The target was a lumazine-binding protein from Pseudomonadota. Its binding site combined a helical surface rich in acidic side chains with neighbouring strands and loops.

Target sequence: MSVKVSVDDIDGITEVLNVYMNAAESGTGEEMSAAFHKDATIFGYVGDKLAFNGPIKDLYDWHNSNGPAKNVQSRITNIDIVGTVAHARVEAENWTNFKFSDLFLLLKLDGKWTIVNKVFHLHA

The binder was a nanobody, a single antibody domain with three variable loops, CDR1 to CDR3.

Starting sequence: EVQLLESGGGEVQPGGSLRLSCAASGFTLSEYSFSWYRQAPGKQREWVSVISASGSTGYAESVKGRFTISRDNAKNTLYLQMSSLRAEDTAVYYCVRRPRWFLGKRRPNDSYWGQGTLVTVKP

This is the structural model for those sequences.
């Protein structure tokens, strides 16, 4: 089994993260869903409440209620690929005075990279 | 100079089909992801479809199974094939080139929008 990182895999993961980040910045929850597996999951705290605890659809609904983060500044800070699985990290700042660290798990499914899990930390 | 020029709009009967084109110039289409958006009179813009640089596609639920996004890299052109058209599909349709983020970098540009093409589905 090769663990070498290929340009095609880096590009594929970058592209799916771009779908997510573009939807967050200027799109809808429905556009955001194109980056995720239909059964993807999300977990994370808002304050002391585990506000996201299961289905990724909760993220789309939250995004639709809160609107796009037009002034957000985001960066992909890490991509780590092992065969058909990957981990990625996105840092987002200036989201209406919020800062998020997003950790993603990705799967290469039918030749295409898809996010299957998001776990996030909301910074104070 | 970056340009996106939509075409293929027009009037069509309910149940009919149209193919929208978005001709790109000033850049290589295959390097970017693209979305189609639409805006009906008096309504907010709504997302229709996306195609990534790798060819992965996504669709709004309202058009899934009826619309197909595609591209022809040799012609530097993006397409939206629309079938089973309904009155609620009446809108100006825009192709949108999405910005790219690379590992460790902030992208230098925003989304670039075409001028739009009108699709009217007659009552």
């Amino acid at each position: 089994m090769s663990v070498k990182v290929s340009v095609d895999d880096i590009d594929g993961i970058t592209e799916v993260l771009n779908v997510y980040m573009n939807a967050a910045e200027s799109g809808t929850g429905e556009e955001m869903s194109a980056a995720f597996h239909k059964d993807a999951t999300i977990f994370g705290y808002v304050g002391d409440k585990l506000a996201f605890n299961g289905p990724i659809k909760d993220l789309y609904d939250w995004h639709n209620s809160n609107g796009p983060a037009k002034n957000v500044q985001s960066r992909i800070t890490n991509i780590d690929i092992v065969g058909t699985v990957a981990h990625a990290r996105v840092e987002a700042e200036n989201w209406t005075n919020f800062k998020f660290s997003d950790l993603f798990l990705l799967l290469k499914l039918d030749g295409k990279w898809t996010i299957v899990n998001k776990v996030f930390h909301l910074h104070a | 100079e970056v340009q996106l020029l939509e075409s293929g709009g027009g009037e069509v009967q309910p149940g009919g089909s149209l193919r929208l084109s978005c001709a790109a110039s000033g850049f290589t289409l295959s390097e970017y992801s693209f979305s189609w958006y639409r805006q009906a009179p008096g309504k907010q813009r709504e997302w229709v479809s996306v195609i990534s640089a790798s060819g992965s596609t996504g669709y709004a639920e309202s058009v899934k199974g009826r619309f197909t996004i595609s591209r022809d890299n040799a012609k530097n052109t993006l397409y939206l094939q629309m079938s089973s058209l309904r009155a609620e599909d009446t809108a100006v349709y825009y192709c949108v080139r999405r910005p790219r983020w690379f590992l460790g970098k902030r992208r230098p540009n925003d989304s670039y929008w075409g001028q739009g093409t009108l699709v009217t589905v007659k009552p």

Residues are numbered sequentially along each chain, not by an antibody scheme. All structures and binding outcomes were computed rather than measured.

In the starting model, the binder's Ser35, Tyr37, Trp47 and Arg98 gathered around target Glu31. CDR2 lay against target Glu15, while CDR3 reached across target Asn18, Met21 and Asn22 to the strand carrying Ile76. Each mutant was built from, and compared with, the best design so far, called the working design.

## Mutant 1: positions 56 and 106

According to the prediction, the Ser56→Tyr and Arg106→Leu mutant bound about as well as the starting design, which remained the working design. In CDR2, tyrosine rested against target Lys112, which serine had only grazed. In CDR3, Leu106 formed a main-chain hydrogen bond with target Ser74. Elsewhere, binder Arg107 lost its salt bridge to target Glu25, so gains and losses may have cancelled.

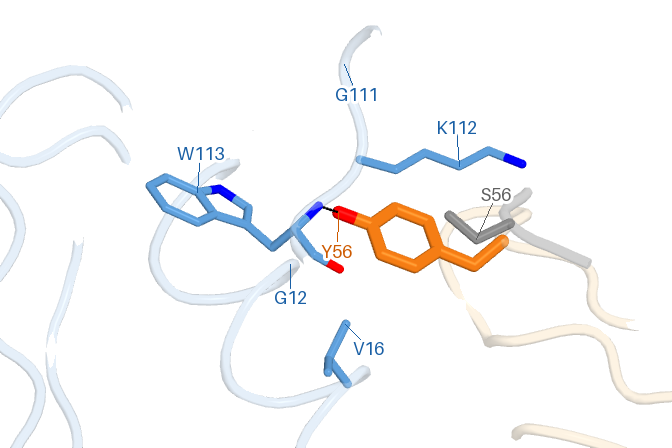
Ser56→Tyr near target Val16, Lys112 and Trp113, with the old side chain gray, the new one orange and target residues blue. Only one of the repeated predictions is pictured each time, with dashes for its possible hydrogen bonds; the text goes by what most predictions agree on, which may be fewer bonds.

## Mutant 2: positions 101 and 102

The modeled complex suggested that Trp101→Lys with Phe102→Tyr loosened binding, and neither was kept. The CDR3 tryptophan had covered target Asn18, Met21 and Asn22. Lysine still touched Met21 and formed a salt bridge with target Glu25, but binder Arg107 lost its own bridge to that residue. Either ring at 102 made little contact. Replacing a broad aromatic surface with a thin, flexible chain was the likelier cost, although it was not tested alone.

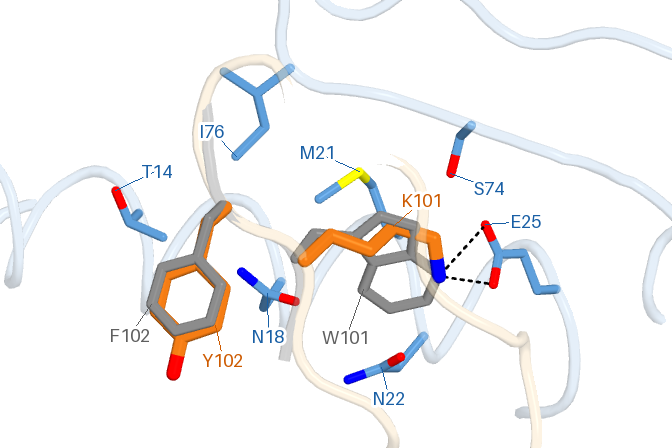
Trp101→Lys and Phe102→Tyr with target Asn18, Met21, Glu25 and Ile76.

## Mutant 3: positions 54 and 56

The predicted affinity of the Ser54→Arg and Ser56→Arg mutant came out ahead, and it became the working design. Ser54 in CDR2 had touched only target Glu15, whereas arginine also reached target Asp8 and Asp11 and formed salt bridges with both. Arg56 lay against target Val16 and Lys112 and hydrogen-bonded to the backbone of target Ala34 and Trp113.

Arginine's length and positive, hydrogen-donating tip plausibly suited these carboxylates and carbonyls, despite the like charge of Lys112 nearby. This mutant could not divide the credit between the two arginines.

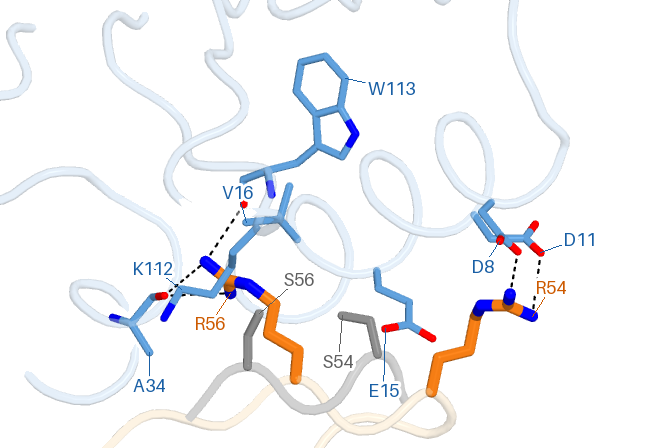
Ser54→Arg and Ser56→Arg with target Asp8, Asp11, Glu15, Lys112 and Trp113.

## Mutant 4: positions 52 and 99

The Ser52→Asn and Pro99→Gln mutant was predicted to bind far worse than the working design. Ser52 in CDR2 had by then acquired a hydrogen bond to target Glu15. Asparagine merely touched that residue, and the backbone of binder Arg54 lost its bond to it as well. At CDR3 position 99, a backbone hydrogen bond moved from target Asn18 to Asn22. Either the disturbance around Glu15 or the loss of proline's rigidity could have been responsible.

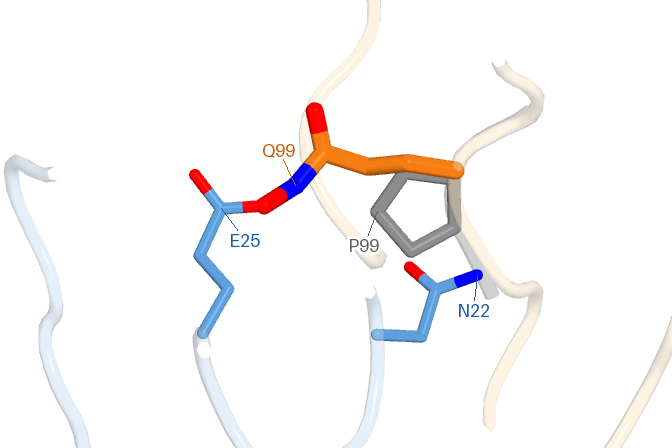
Pro99→Gln beside target Asn22 and Glu25.

## Mutant 5: positions 98 and 106

Modeling suggested that Arg98→Tyr with Arg106→Val greatly weakened binding. The mutant could not be placed reliably on the target, so its contacts were unknown. Arg98 in CDR3 had touched target Asn22, hydrogen-bonded to Ser26 and formed a salt bridge with Glu31, which neutral tyrosine could not reproduce. In the working design, Arg106 had engaged target Asn18, Met21, Asn22, Glu25 and Ser74. The effects of removing the two arginines could not be separated here.

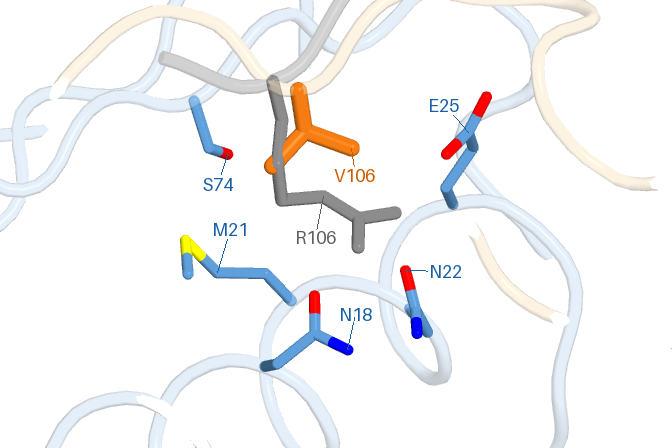
Arg106→Val with target Asn18, Met21, Asn22, Glu25 and Ser74.

## Mutant 6: positions 35 and 52

With Ser35→His and Ser52→Asn, computed affinity came out far behind the working design. Ser35 in CDR1 had hydrogen-bonded to target Glu31, and Ser52 to target Glu15. Both replacements touched the same partners without those bonds, and the binder shifted on the target. Small hydroxyl side chains may have fitted where larger polar groups could not align.

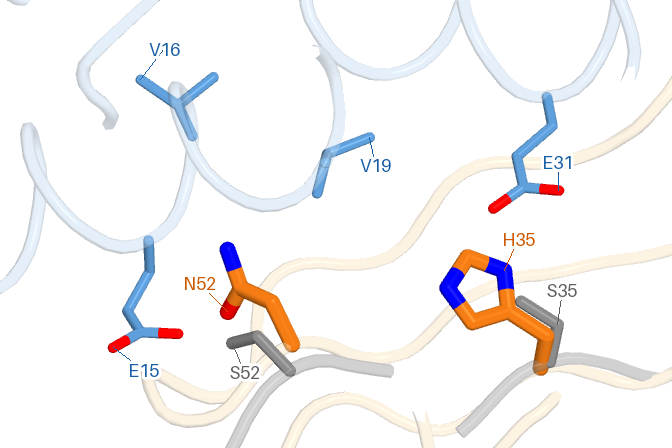
Ser35→His and Ser52→Asn with target Glu15, Val16, Val19 and Glu31.

## Mutant 7: positions 56 and 98

According to the prediction, the Arg56→His and Arg98→Ser mutant bound far worse than the working design. No dependable arrangement of the complex emerged. The arginines had held separate parts of the site, Arg56 at the backbone of target Ala34 and Trp113, and Arg98 at target Ser26 and Glu31. Shorter, largely uncharged replacements probably weakened both attachments.

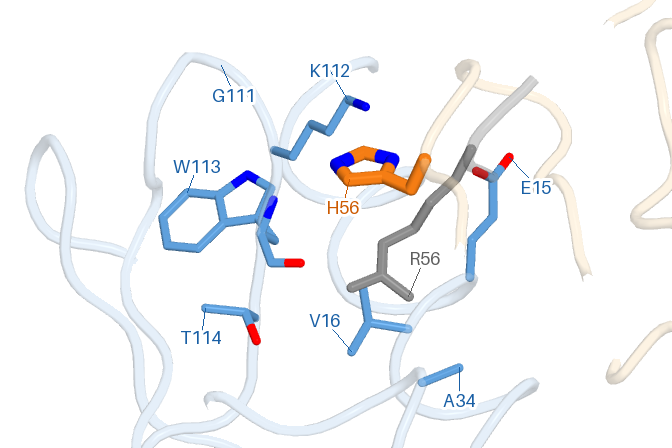
Arg56→His near target Val16, Ala34, Lys112 and Trp113.

## Mutant 8: positions 100 and 104

The modeled complex indicated that Arg100→Glu with Gly104→Asp loosened binding. Position 100 only brushed target Asn18 before and after. Gly104 had made a main-chain hydrogen bond with target Ile76, whereas aspartate held no lasting contact. Glycine may have allowed a CDR3 turn that aspartate resisted, and the shift toward negative charge probably suited the acidic site poorly.

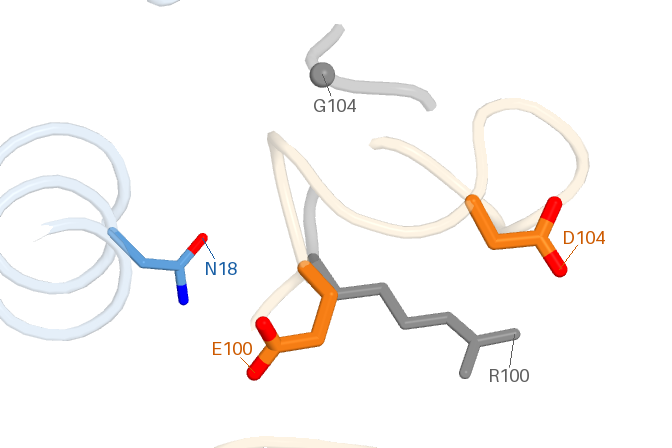
Arg100→Glu and Gly104→Asp with target Asn18, the old binder laid onto the new pose.

## Mutant 9: positions 103 and 106

The expected affinity of the Leu103→Phe and Arg106→Asn mutant fell far behind the working design. In that design, Leu103 had only skimmed target Arg75, while Arg106 had linked target Glu25 on the helix with Ser74 on the strand. The mutant had no trustworthy placement, so contacts could not show which change mattered.

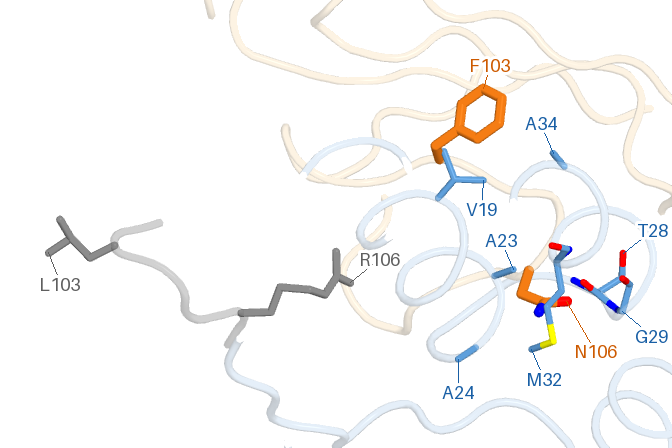
Leu103→Phe and Arg106→Asn laid onto the earlier design's pose, with target Val19, Ala23, Thr28 and Met32.

## Mutant 10: positions 35 and 56

The Ser35→Arg and Arg56→Ile mutant was predicted to bind far worse than the working design, and its position on the target was uncertain. Although arginine complemented target Glu31 in charge, it may have been too large for a space shared with binder Tyr37, Trp47 and Arg98. Isoleucine, meanwhile, had no side-chain donors to replace the bonds from Arg56 to the target backbone.

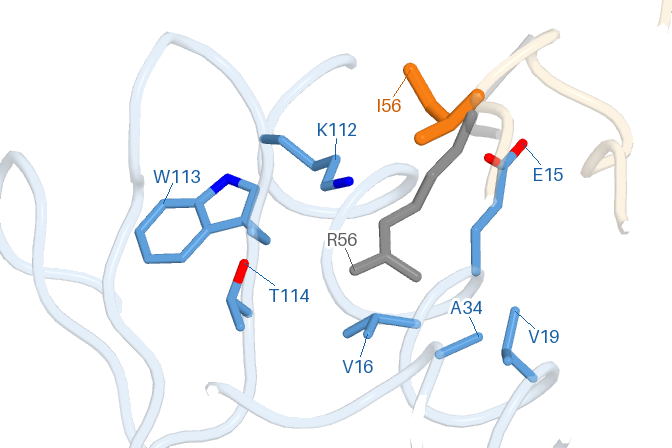
Arg56→Ile laid onto the earlier design's pose, with target Val16, Ala34, Lys112 and Trp113.

## Mutant 11: position 106

The modeled complex suggested that Arg106→Pro tightened binding, and the mutation joined the working design. Arginine had made hydrogen bonds to target Asn18, Asn22 and Ser74 and a salt bridge with Glu25. Proline gave these up and simply rested against target Arg75.

The contacts alone did not explain the gain. Proline restricts the backbone and may have steadied CDR3 in a useful shape. Consistent with this, binder Leu103 now lay against target Ile76, Asn78 and Ile79.

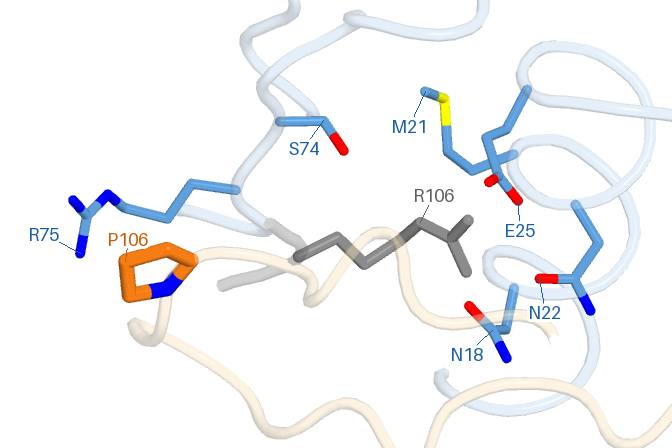
Arg106→Pro with target Asn18, Asn22, Glu25, Ser74 and Arg75.

## Mutant 12: positions 98 and 103

For Arg98→Leu with Leu103→His, predicted affinity came out far behind the working design. The model gave no reliable complex to inspect. Leucine at 98 could not supply arginine's polar bonds to target Ser26 and Glu31, and histidine at 103 was probably a poorer partner for the hydrophobic Ile76 and Ile79 of the target.

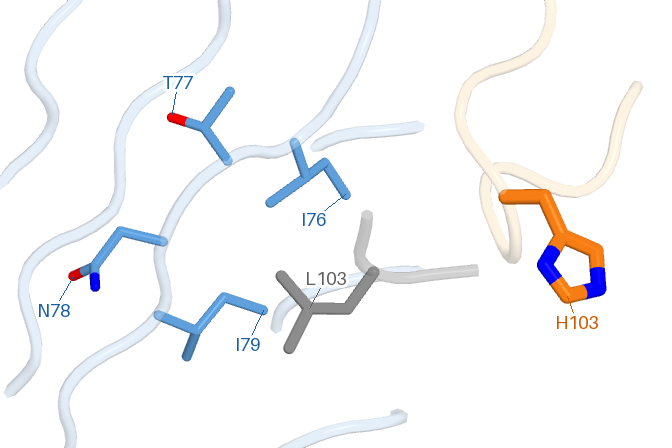
Leu103→His laid onto the earlier design's pose, with target Ile76, Thr77, Asn78 and Ile79.

## Mutant 13: positions 98 and 103 again

According to the prediction, the Arg98→Lys and Leu103→Phe mutant bound far worse than the working design. Yet lysine preserved the contacts with target Asn22, Ser26 and Glu31, and phenylalanine covered the target strand from Ile76 to Ile79. Binder Tyr37 lost a hydrogen bond to the backbone of target Thr28, while binder Trp101 gained one to target Asn18. These modest differences did not account for so large a drop, a reminder that similar contacts need not give similar predictions.

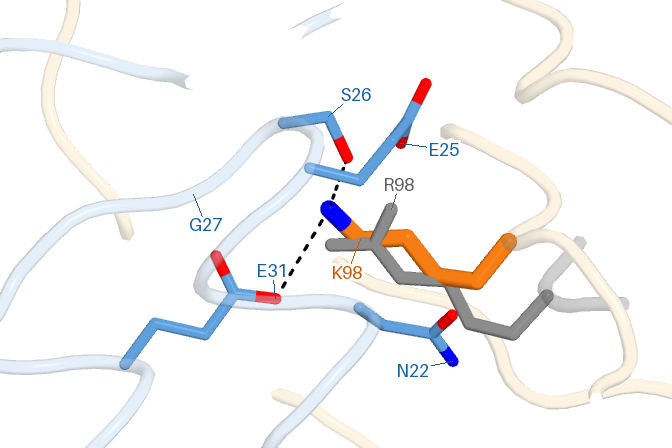
Arg98→Lys with target Asn22, Ser26 and Glu31.

## Mutant 14: positions 58 and 101

Modeling suggested that Gly58→Phe with Trp101→Tyr strengthened binding, and both were carried forward. Gly58 in CDR2 had made no stable contact, whereas phenylalanine lay on the small hydrophobic side chains of target Val19 and Ala34. Tyr101 covered less of the target than tryptophan had, but stayed against Asn18, Met21 and Ser74 and made a backbone hydrogen bond to Asn18. Covering the hydrophobic patch was a plausible source of the gain, although neither mutation was tested alone.

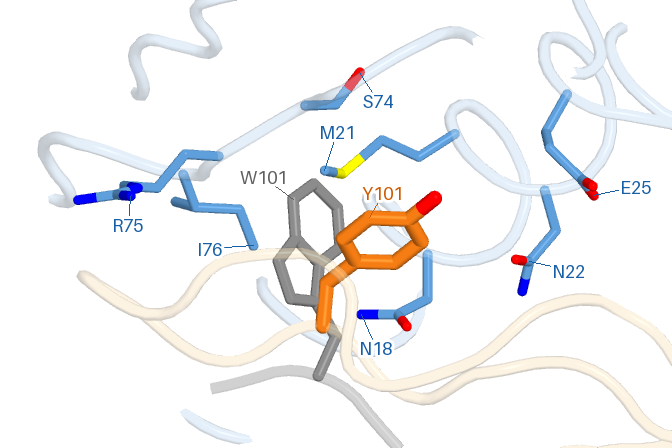
Trp101→Tyr with target Asn18, Met21, Ser74 and Ile76.

## Mutant 15: position 56

The computed affinity of the Arg56→Ser mutant came out behind the working design. Arginine had lain against target Glu15 and Lys112 and hydrogen-bonded to the backbone of Trp113. Serine scarcely reached the target, and binder Phe58 also lost contact with target Val19. This single reversion isolated a contribution from Arg56, probably through its reach and hydrogen bonding.

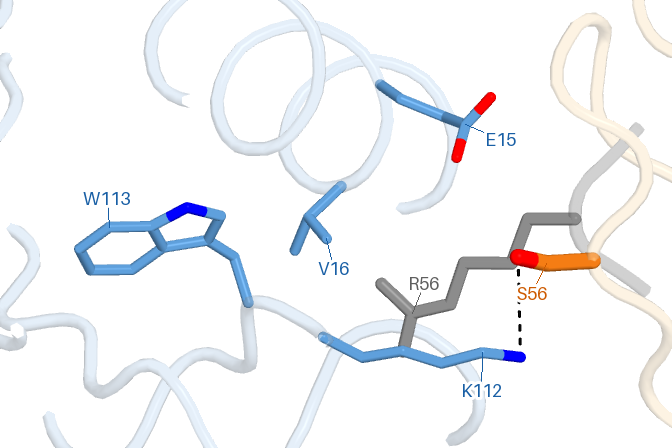
Arg56→Ser with target Glu15, Val16, Lys112 and Trp113.

## Mutant 16: positions 54 and 105

The Arg54→His and Lys105→Asp mutant was predicted to bind far worse than the working design. Histidine hydrogen-bonded to target Asp11 and Glu15 but lacked arginine's salt bridge to Asp8. Position 105 stayed at the fringe of the interface, though neighbouring Pro106 lost contact with target Arg75. Both mutations made the binder less positive, which may have outweighed the new hydrogen bonds on this acidic surface.

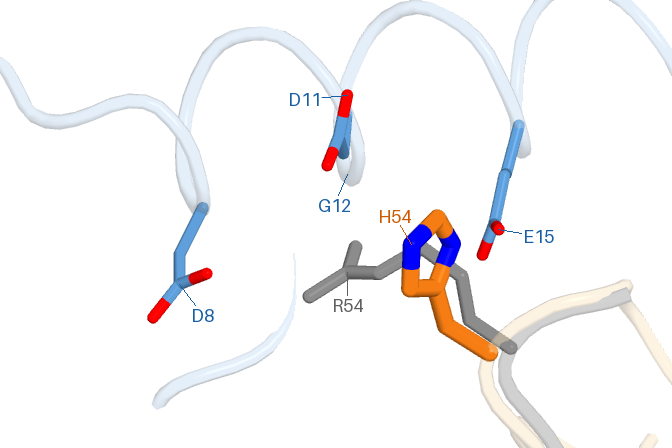
Arg54→His with target Asp8, Asp11 and Glu15.

## Mutant 17: position 52

The modeled complex suggested that Ser52→Arg greatly loosened binding, so serine stayed. Arginine touched target Glu15, Val16 and Val19, but lost serine's hydrogen bond to Glu15 and formed no salt bridge in its place. Binder Arg56 lost its bond to target Trp113, and binder Trp47 its contact with target Ala34. The bulky side chain probably crowded neighbours that were already well placed.

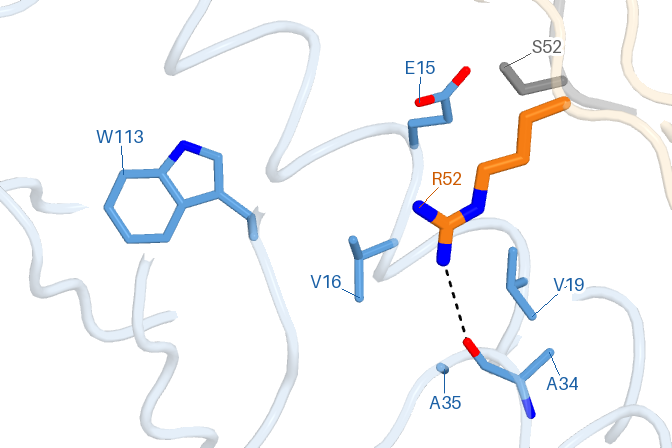
Ser52→Arg with target Glu15, Val16, Val19, Ala34 and Trp113.

## What the predictions favored

The best design was mutant 14, carrying Ser54→Arg, Ser56→Arg, Gly58→Phe, Trp101→Tyr and Arg106→Pro. It was predicted to bind far better than the starting design, with a confidently modeled interface.

Final sequence: EVQLLESGGGEVQPGGSLRLSCAASGFTLSEYSFSWYRQAPGKQREWVSVISARGRTFYAESVKGRFTISRDNAKNTLYLQMSSLRAEDTAVYYCVRRPRYFLGKPRPNDSYWGQGTLVTVKP

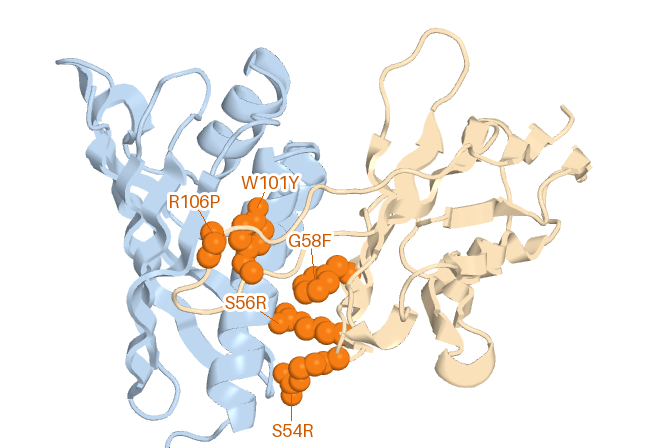
The whole final complex, with the target pale blue, the binder pale orange and side chains that differ from the start as orange spheres.

In CDR2, the predictions favored long, positive side chains where there was room: Arg54 toward target Asp8 and Asp11, and Arg56 toward the backbone of target Trp113. Beside them, they favored a small Ser52 at target Glu15 and an aromatic Phe58 over target Val19 and Ala34. Binder Ser35, Tyr37, Trp47 and Arg98 held target Glu31. Every mutant lacking Arg98 fared far worse, even with lysine there, though each carried a second mutation.

Further along CDR3, the favored design had an aromatic ring at 101 against target Met21, leucine at 103 and glycine at 104 along the target strand, and proline at 106. Single mutations supported only the choices at 52, 56 and 106, so the rest were less certain. The predictions argued against enlarging the serines at 35 and 52, replacing the arginines at 54, 56 and 98, or adding acidic residues to CDR3. Even on this acidic site, added positive charge appeared to help only where the side chain also fitted.